# Tuning a miniprotein against an alpha-type protein kinase domain

The binder covers a largely hydrophobic surface, where helices rich in phenylalanine and leucine are flanked by two proline-containing loops and a few polar side chains. That surface belongs to an alpha-type protein kinase domain-containing protein from Sclerodermatineae, and the binder is a 92-residue miniprotein.

Target: MFLTRRPYIDDHPTEPGPPFTRYSLKDESSMLYREANVLYWAKALLKMTYDFVDCAIQGAEASPPFNIPRLRFVDAGLLLTYSSAAVAPPEGSKRPAKPSGMVCTMFLAEEFIPTTSDADFVKYIHNGDAVPCDLINARAEEIALFLAFTQHVQYTRTGGQVYISDYQGSELLLTDPQILTHP

Starting binder: RRRRRRRRRRKMLKFYTRLFKGVILSGDDEAAEALLRVFKRLLKELEEDDDDDDSAEAKELARKEISKVKKVIRILEMFLFFDPNFNFRISR

Predicted starting complex, target first:
């Protein structure tokens, strides 16, 4: 199941016109491609992290003395839709046609994160904290501690260039990542 | 006397928590092992420093300090376990 999200409409209308103004297709696609791209790279960084962890466990003489949570980022995709002004059947209707031209809409469709309450959605890692904050339950704190460790792996293995700076979601599915880059 | 020891311990905790940040970012295994020993000692001292006469505010502060120290210990343990050279040092 996917939840469709749409970017907020820019409230910077500079031209006189209808009370509603939309971004051009190019502007909307640029914003959504950036969001999708961050999610795509976050998925790759987390996969690289689990590959490292799994390889280290296979090579170790003993099992790790702690549990390793298994999380992933939601799947997502960009949807581009055109509404022709299917524009009123003018021969049978006196309704004015929609404004001339095609309405173009882009959506970011994301995998739905099932939760039973708002408390089931957790912000595990806040940007800037070396030690995760106290959380409501021990399972969430266990996950936050592992996610804090993943930042170290990402930082080290990218030569200090890139790591996921925010983590939030359920116990299985993560969303809305931010990635910190060193200039 | 007990009050002075608690103040010194809080100063040490702040200092070593800042060092912890730098050690994790640099990947310095020897420093990480040394910090792990320091934080384990701090945890023991915090857990033994229980006073029934402490105020509710003092007890809550101690609980938060214990929680923070336990988190640092766990992160250091993960770091040392996944270091390629760690297994030679742990296997003794």
């Amino acid at each position: 199941m996917f939840l469709t999200r749409r970017p907020y409409i820019d409230d910077h209308p500079t031209e006189p016109g209808p009370p509603f103004t939309r971004y051009s297709l190019k502007d909307e696609s640029s914003m959504l491609y950036r969001e999708a791209n961050v999610l795509y790279w976050a998925k790759a960084l987390l996969k690289m992290t689990y590959d490292f962890v799994d390889c280290a466990i296979q090579g170790a003489e003993a099992s790790p003395p702690f549990n390793i949570p298994r999380l992933r980022f939601v799947d997502a995709g960009l949807l581009l839709t055109y509404s022709s002004a299917a524009v009123a059947p003018p021969e049978g209707s006196k309704r004015p046609a929609k404004p001339s031209g095609m309405v173009c809409t882009m959506f970011l469709a994301e995998e739905f994160i099932p939760t039973t309450s708002d408390a089931d959605f957790v912000k595990y890692i806040h940007n800037g904290d070396a030690v995760p904050c106290d959380l409501i339950n021990a399972r969430a704190e266990e996950i936050a501690l592992f996610l804090a460790f993943t930042q170290h792996v990402q930082y080290t293995r990218t030569g200090g260039q890139v790591y996921i700076s925010d983590y939030q979601g359920s116990e299985l599915l993560l969303t809305d990542p931010q990635i910190l880059t060193h200039p | 006397r007990r009050r002075r020891r608690r103040r010194r311990r809080r100063k040490m905790l702040k200092f070593y928590t800042r060092l912890f940040k730098g050690v994790i970012l640099s990947g310095d295994d020897e420093a990480a092992e040394a910090l792990l020993r320091v934080f384990k000692r701090l945890l023991k001292e915090l857990e033994e420093d229980d006073d029934d006469d402490d105020s509710a505010e003092a007890k809550e502060l101690a609980r938060k300090e214990i929680s923070k120290v336990k988190k640092v210990i766990r992160i250091l343990e993960m770091f040392l376990f996944f270091d390629p050279n760690f297994n030679f040092r742990i296997s003794r």

Every structure and every effect on binding here is computed from a structural prediction, not measured. All mutations are in the binder, and each mutant is built on and compared with the baseline, the best design so far.

## The aromatic pair on helix 3

In terms of predicted binding, F81E/F82Y is a step backward from the starting baseline. The binder's Phe81 lies against the target's Ser63–Phe66 loop, while its Phe82 sits in a pocket of target residues Phe52, Val53, Ala56, Ile57, Phe66, Ile68 and Phe149. The mutant cannot be placed reliably, perhaps because a charge and a hydroxyl suit these greasy surfaces poorly.

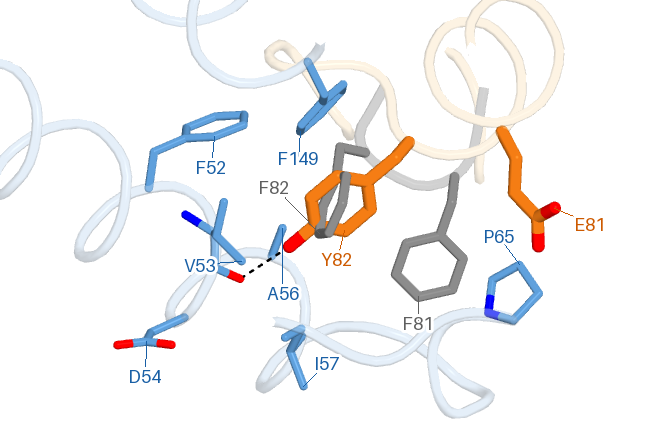
F81E/F82Y near target Phe52, Val53, Pro65 and Phe149, with old side chains gray, new ones orange and target residues blue. In every panel, a dashed line is a polar contact in that particular model; the text goes by what most predictions agree on, which may be fewer bonds.

The F81M/F82Y mutant probably binds worse too, according to the prediction, and again has no dependable placement. Methionine keeps position 81 nonpolar, so suspicion falls on the shared Tyr82, although losing the Phe81 ring could also explain both results.

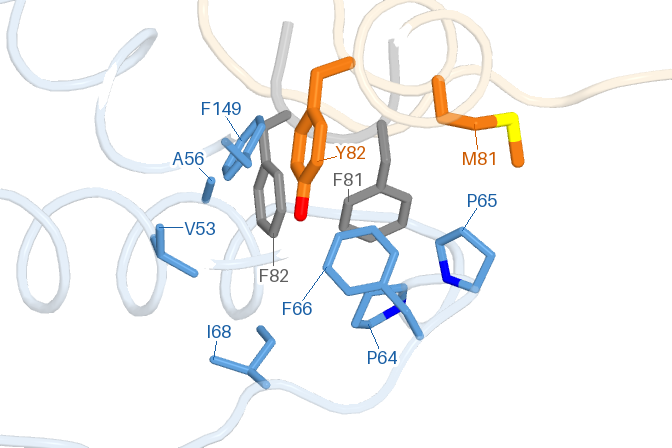
F81M/F82Y beside target Pro64, Pro65, Phe66 and Phe149.

For K68Q/F81L, predicted affinity goes down. The binder's Lys68 only grazes target Val131, so the broader loop contact of Phe81 seems the likelier casualty, but the mutant's position is too uncertain to tell.

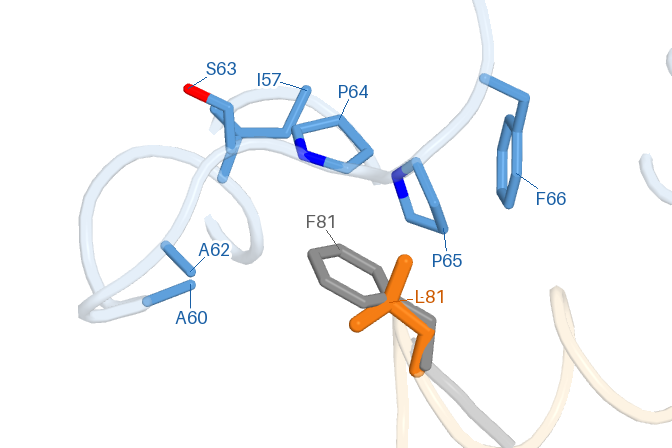
F81L at the target loop from Ala62 to Phe66.

S67N/F82L is a probable impairment in the model. The binder's Ser67 hydrogen-bonds to target Asp134, and leucine offers less bulk than Phe82 for the pocket. Either change could matter, and no trustworthy complex emerges. The starting design remains the baseline.

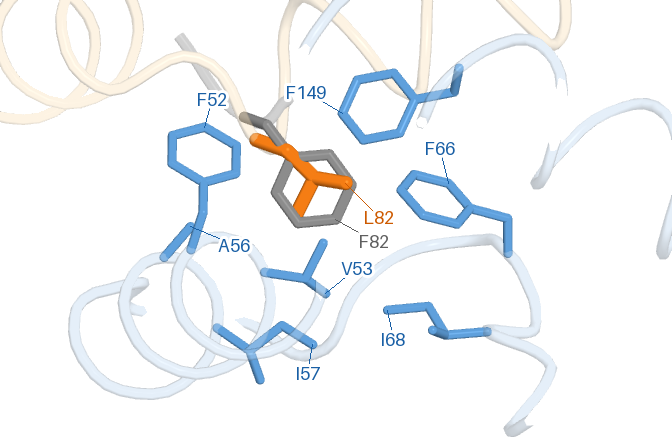
F82L among target Phe52, Val53, Ile57, Phe66 and Phe149.

## Beside target Phe149 and His152

Should F79M/S91R be adopted, the target is predicted to be held far more tightly. The binder's Phe79 merely brushes target Phe149, whereas Met79 rests against both Phe149 and His152, perhaps because a flexible chain fits more easily. Binder residues Phe20, Leu25 and Val72 also gain contacts with target Ala130, Tyr163 and Val131, respectively. Position 91 makes no lasting contact before or after, though its contribution cannot be excluded. Both mutations enter the baseline.

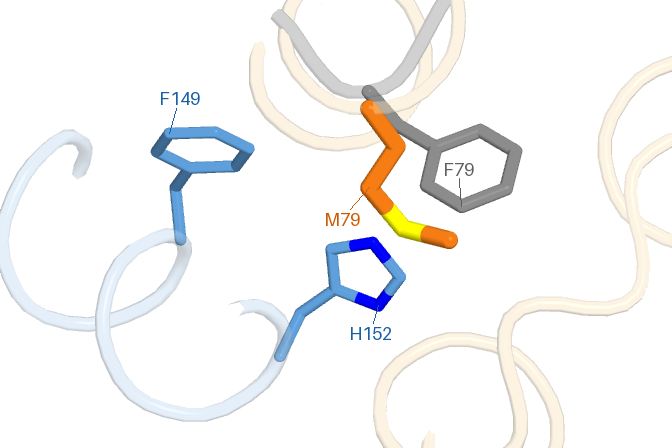
F79M next to target Phe149 and His152.

In predicted binding, M79I/F86Y is a large improvement over that baseline. Ile79 keeps the same target partners, and neither residue at 86 touches the target consistently. The backbone of binder Ser26 gains a hydrogen bond to target His152, and binder Phe82 picks up target Ile68 again. The stiffer isoleucine may steady the fit, but the contacts hardly account for so large a gain. Both mutations are carried forward.

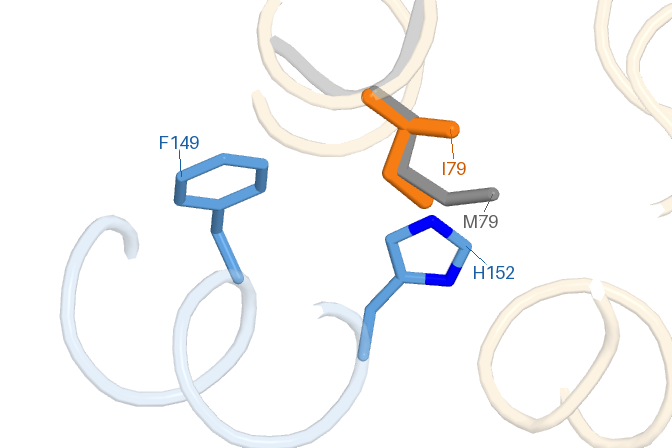
M79I alongside target Phe149 and His152.

## The middle of helix 3

The I75A/F81L mutant is expected to bind far worse. The binder's Ile75 covers target Leu145 and Ala148, and Phe81 covers the loop. Shrinking both plausibly removes too much nonpolar surface, and the mutant finds no convincing position.

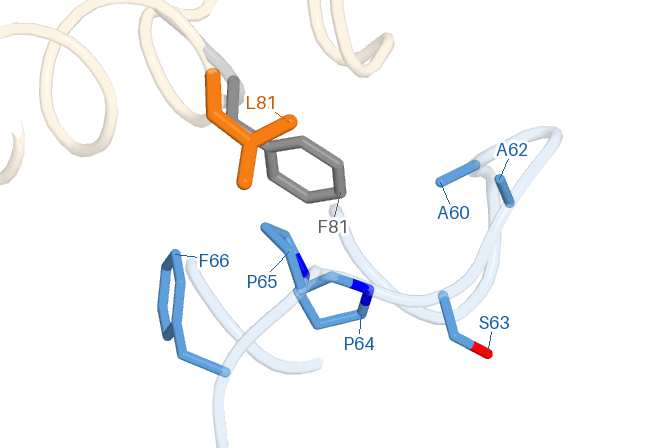
F81L facing target Ser63, Pro64, Pro65 and Phe66.

With I75R alone, computed affinity drops sharply. Arg75 hydrogen-bonds to the backbone of target Ala148 and touches Phe149, but abandons Leu145. Binder Ile24, Ser26 and Val72 lose contacts while Leu25 gains some. A new hydrogen bond apparently cannot pay for putting a long, charged chain in a hydrophobic site, and Ile75 stays.

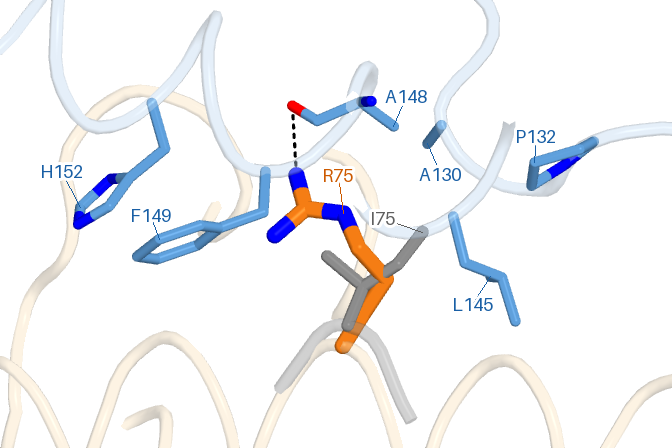
I75R among target Leu145, Ala148, Phe149 and His152.

## Polar contacts from helices 1 and 3

I24K is a probable improvement in modelled binding. The binder's Ile24 touches target Ala148 and hydrogen-bonds through its backbone to His152. Lys24 keeps both interactions, lies along target Gln151, and adds hydrogen bonds to that residue and to the backbone of Ala130. Binder Leu25 now reaches Gln151 too. Lysine seems suited here because its hydrocarbon stem packs while its amine finds polar partners. I24K joins the baseline.

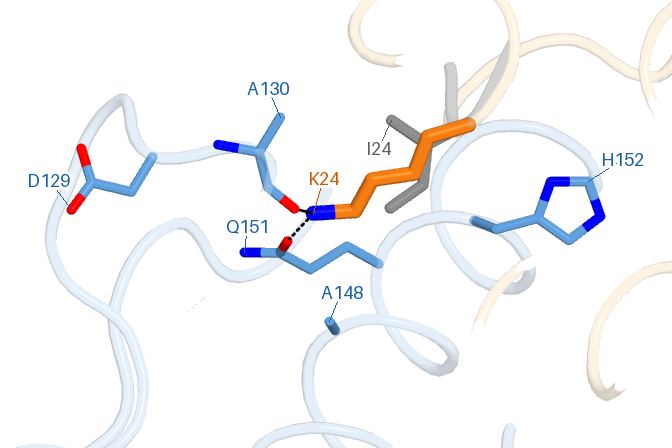
I24K near target Ala130, Ala148, Gln151 and His152.

If K71W is adopted, the predicted hold on the target weakens. The binder's Lys71 forms a salt bridge with target Asp134 and hydrogen bonds to the backbones of Pro132 and Cys133. Trp71 retains contact with Val131 and Leu145 and spreads onto Leu135, Glu141 and Ala144, but forfeits those polar bonds. Binder Phe20, Val72 and Arg74 also lose contacts. Extra bulk seems a poor substitute for a well-placed charge.

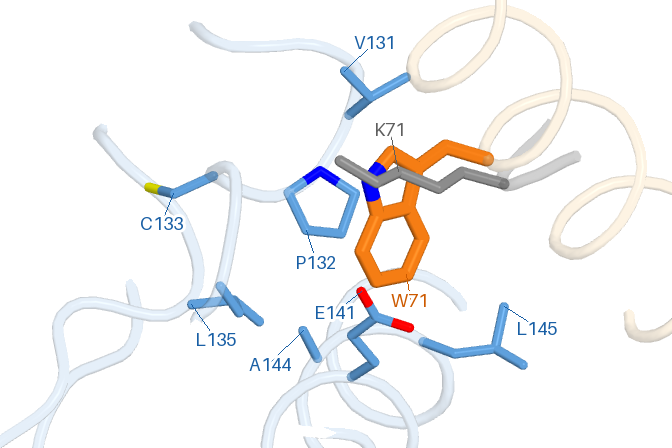
K71W beside target Val131, Pro132, Cys133 and Leu145.

## Around the rim

For predicted binding, S26A/F81L is a step back. Binder Ala26 leans on target Tyr155, and the backbone hydrogen bond to His152 passes from binder position 26 to Leu25. Leu81 retains target Pro64, Pro65 and Phe66 but misses Ser63, while binder Lys24 loses its packing against Ala148 and Gln151. Either mutation could be responsible.

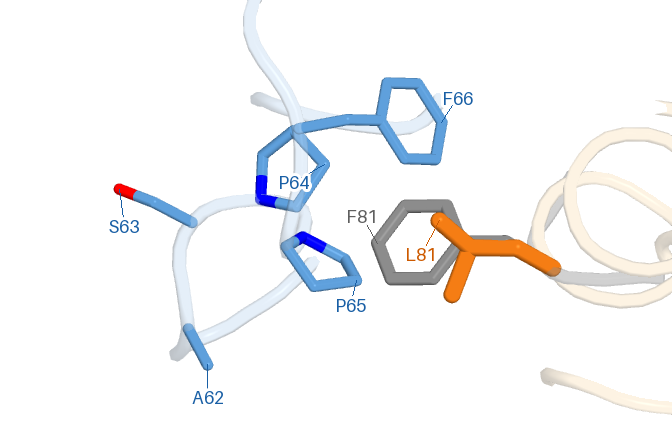
F81L against the target stretch from Ala62 to Phe66.

The K24E/E77Q mutant likely binds far worse, by the model's estimate. Binder Glu24 keeps only the backbone bond to target His152, losing the contacts with Ala130, Ala148 and Gln151. Position 77 just skims target Phe66 in either form, so the charge reversal is the likelier cause: a carboxylate cannot donate a hydrogen bond to a backbone carbonyl.

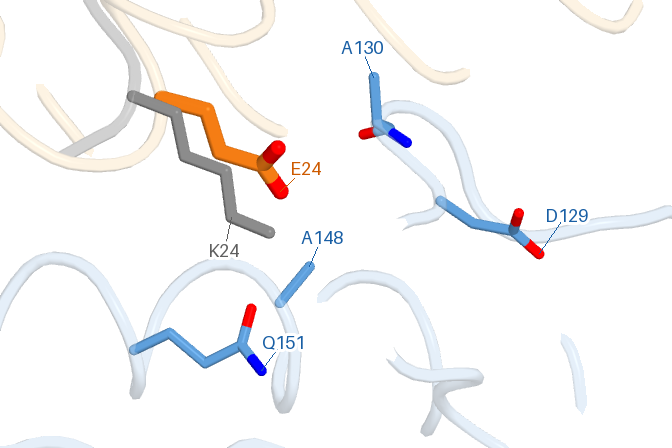
K24E near target Asp129, Ala130, Ala148 and Gln151.

With F81Y, predicted affinity stays about level. Tyr81 preserves the ring's contacts with target Ser63 through Phe66 and adds a hydrogen bond to the backbone of Ala62. A salt bridge also appears between binder Arg63 and target Asp134. The loop seems to tolerate a hydroxyl without rewarding it, and the baseline keeps Phe81.

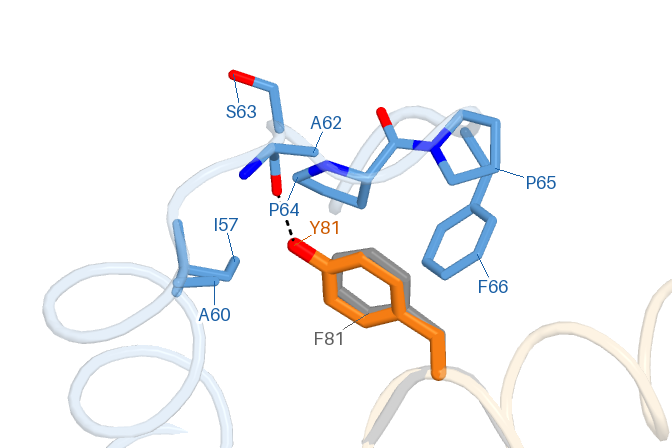
F81Y along target Ala62, Ser63, Pro64, Pro65 and Phe66.

## The hydrophobic core

M78F/I79T comes out as a probable impairment in computed binding. Binder Met78 reaches target Phe66, Leu145, Phe146 and Phe149, whereas Phe78 misses Leu145. Thr79 keeps the partners of isoleucine but is smaller and more polar. Binder Lys24 loses packing, though the Arg63 salt bridge appears here too. Poorer hydrophobic fit at either mutated position could explain the decline.

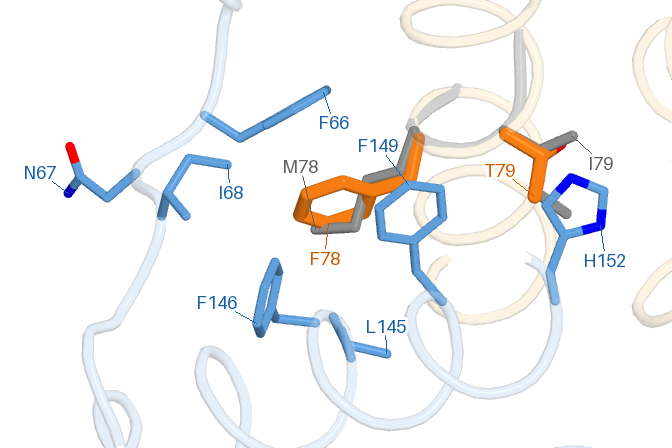
M78F/I79T among target Phe66, Leu145, Phe146, Phe149 and His152.

Were F82N adopted, the target would be held far more weakly in the prediction. Of the whole target pocket around Phe82, Asn82 touches only Phe149. This single mutation suggests that a small polar side chain leaves the pocket's hydrophobic walls uncovered.

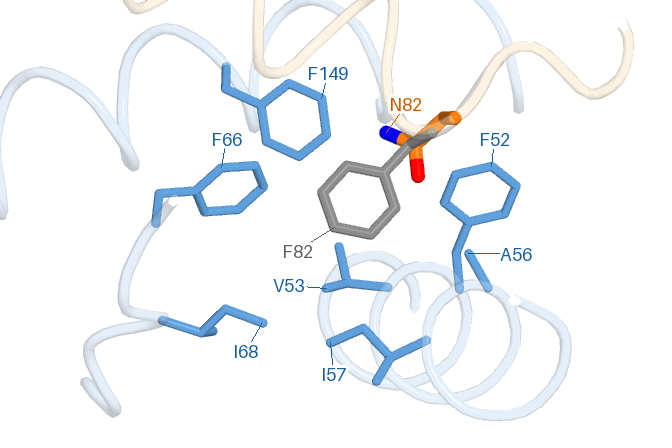
F82N in the target pocket of Phe52, Val53, Ala56, Ile57, Phe66, Ile68 and Phe149.

In terms of modelled binding, R74Q/F82W falls behind the baseline. Binder Gln74 keeps target Leu145 but loses the contact that arginine makes with Phe66. Trp82 reaches only Ala56, Phe66 and Phe149, so its larger ring may not seat as deeply, although the two effects cannot be separated.

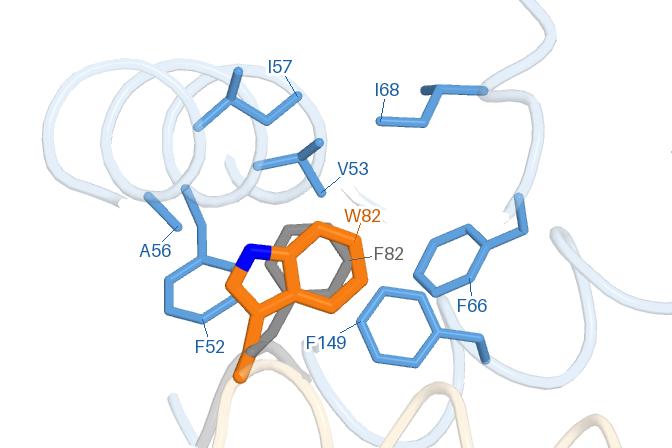
F82W near target Phe52, Ala56, Phe66 and Phe149.

## What the target wants from a binder

The best design carries I24K/F79I/F86Y/S91R and is predicted to bind far better than the start, with a confidently modelled interface.

Best binder: RRRRRRRRRRKMLKFYTRLFKGVKLSGDDEAAEALLRVFKRLLKELEEDDDDDDSAEAKELARKEISKVKKVIRILEMILFFDPNYNFRIRR

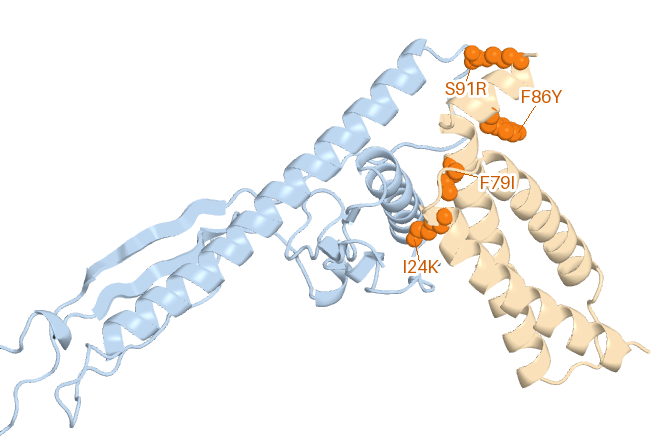
The final complex, with the target pale blue, the binder pale orange and side chains that differ from the start as orange spheres.

The predictions favor a hydrophobic face on the binder's helix 3. Phenylalanine at 82 fills the target's pocket, and every mutant replacing it fares worse, though only asparagine is tested alone. Position 81 appears to prefer an aromatic ring, phenylalanine or tyrosine, against the proline loop. Binder Ile75, Met78 and Ile79 cover the target helix from Leu145 to His152.

Around that core, the predictions favor two lysines: binder Lys24 reaching target Ala130 and Gln151, and binder Lys71 engaging target Asp134 and the adjoining backbone. Tyr86 and Arg91 arrive alongside other mutations and make no stable target contact, so their own value is unknown.

The computed results argue against a small polar residue at 82, arginine at 75, tryptophan at 71 and, probably, a negative charge at 24. New contacts alone are not enough, and the favored side chains are those that match the local chemistry while preserving their neighbors' interactions.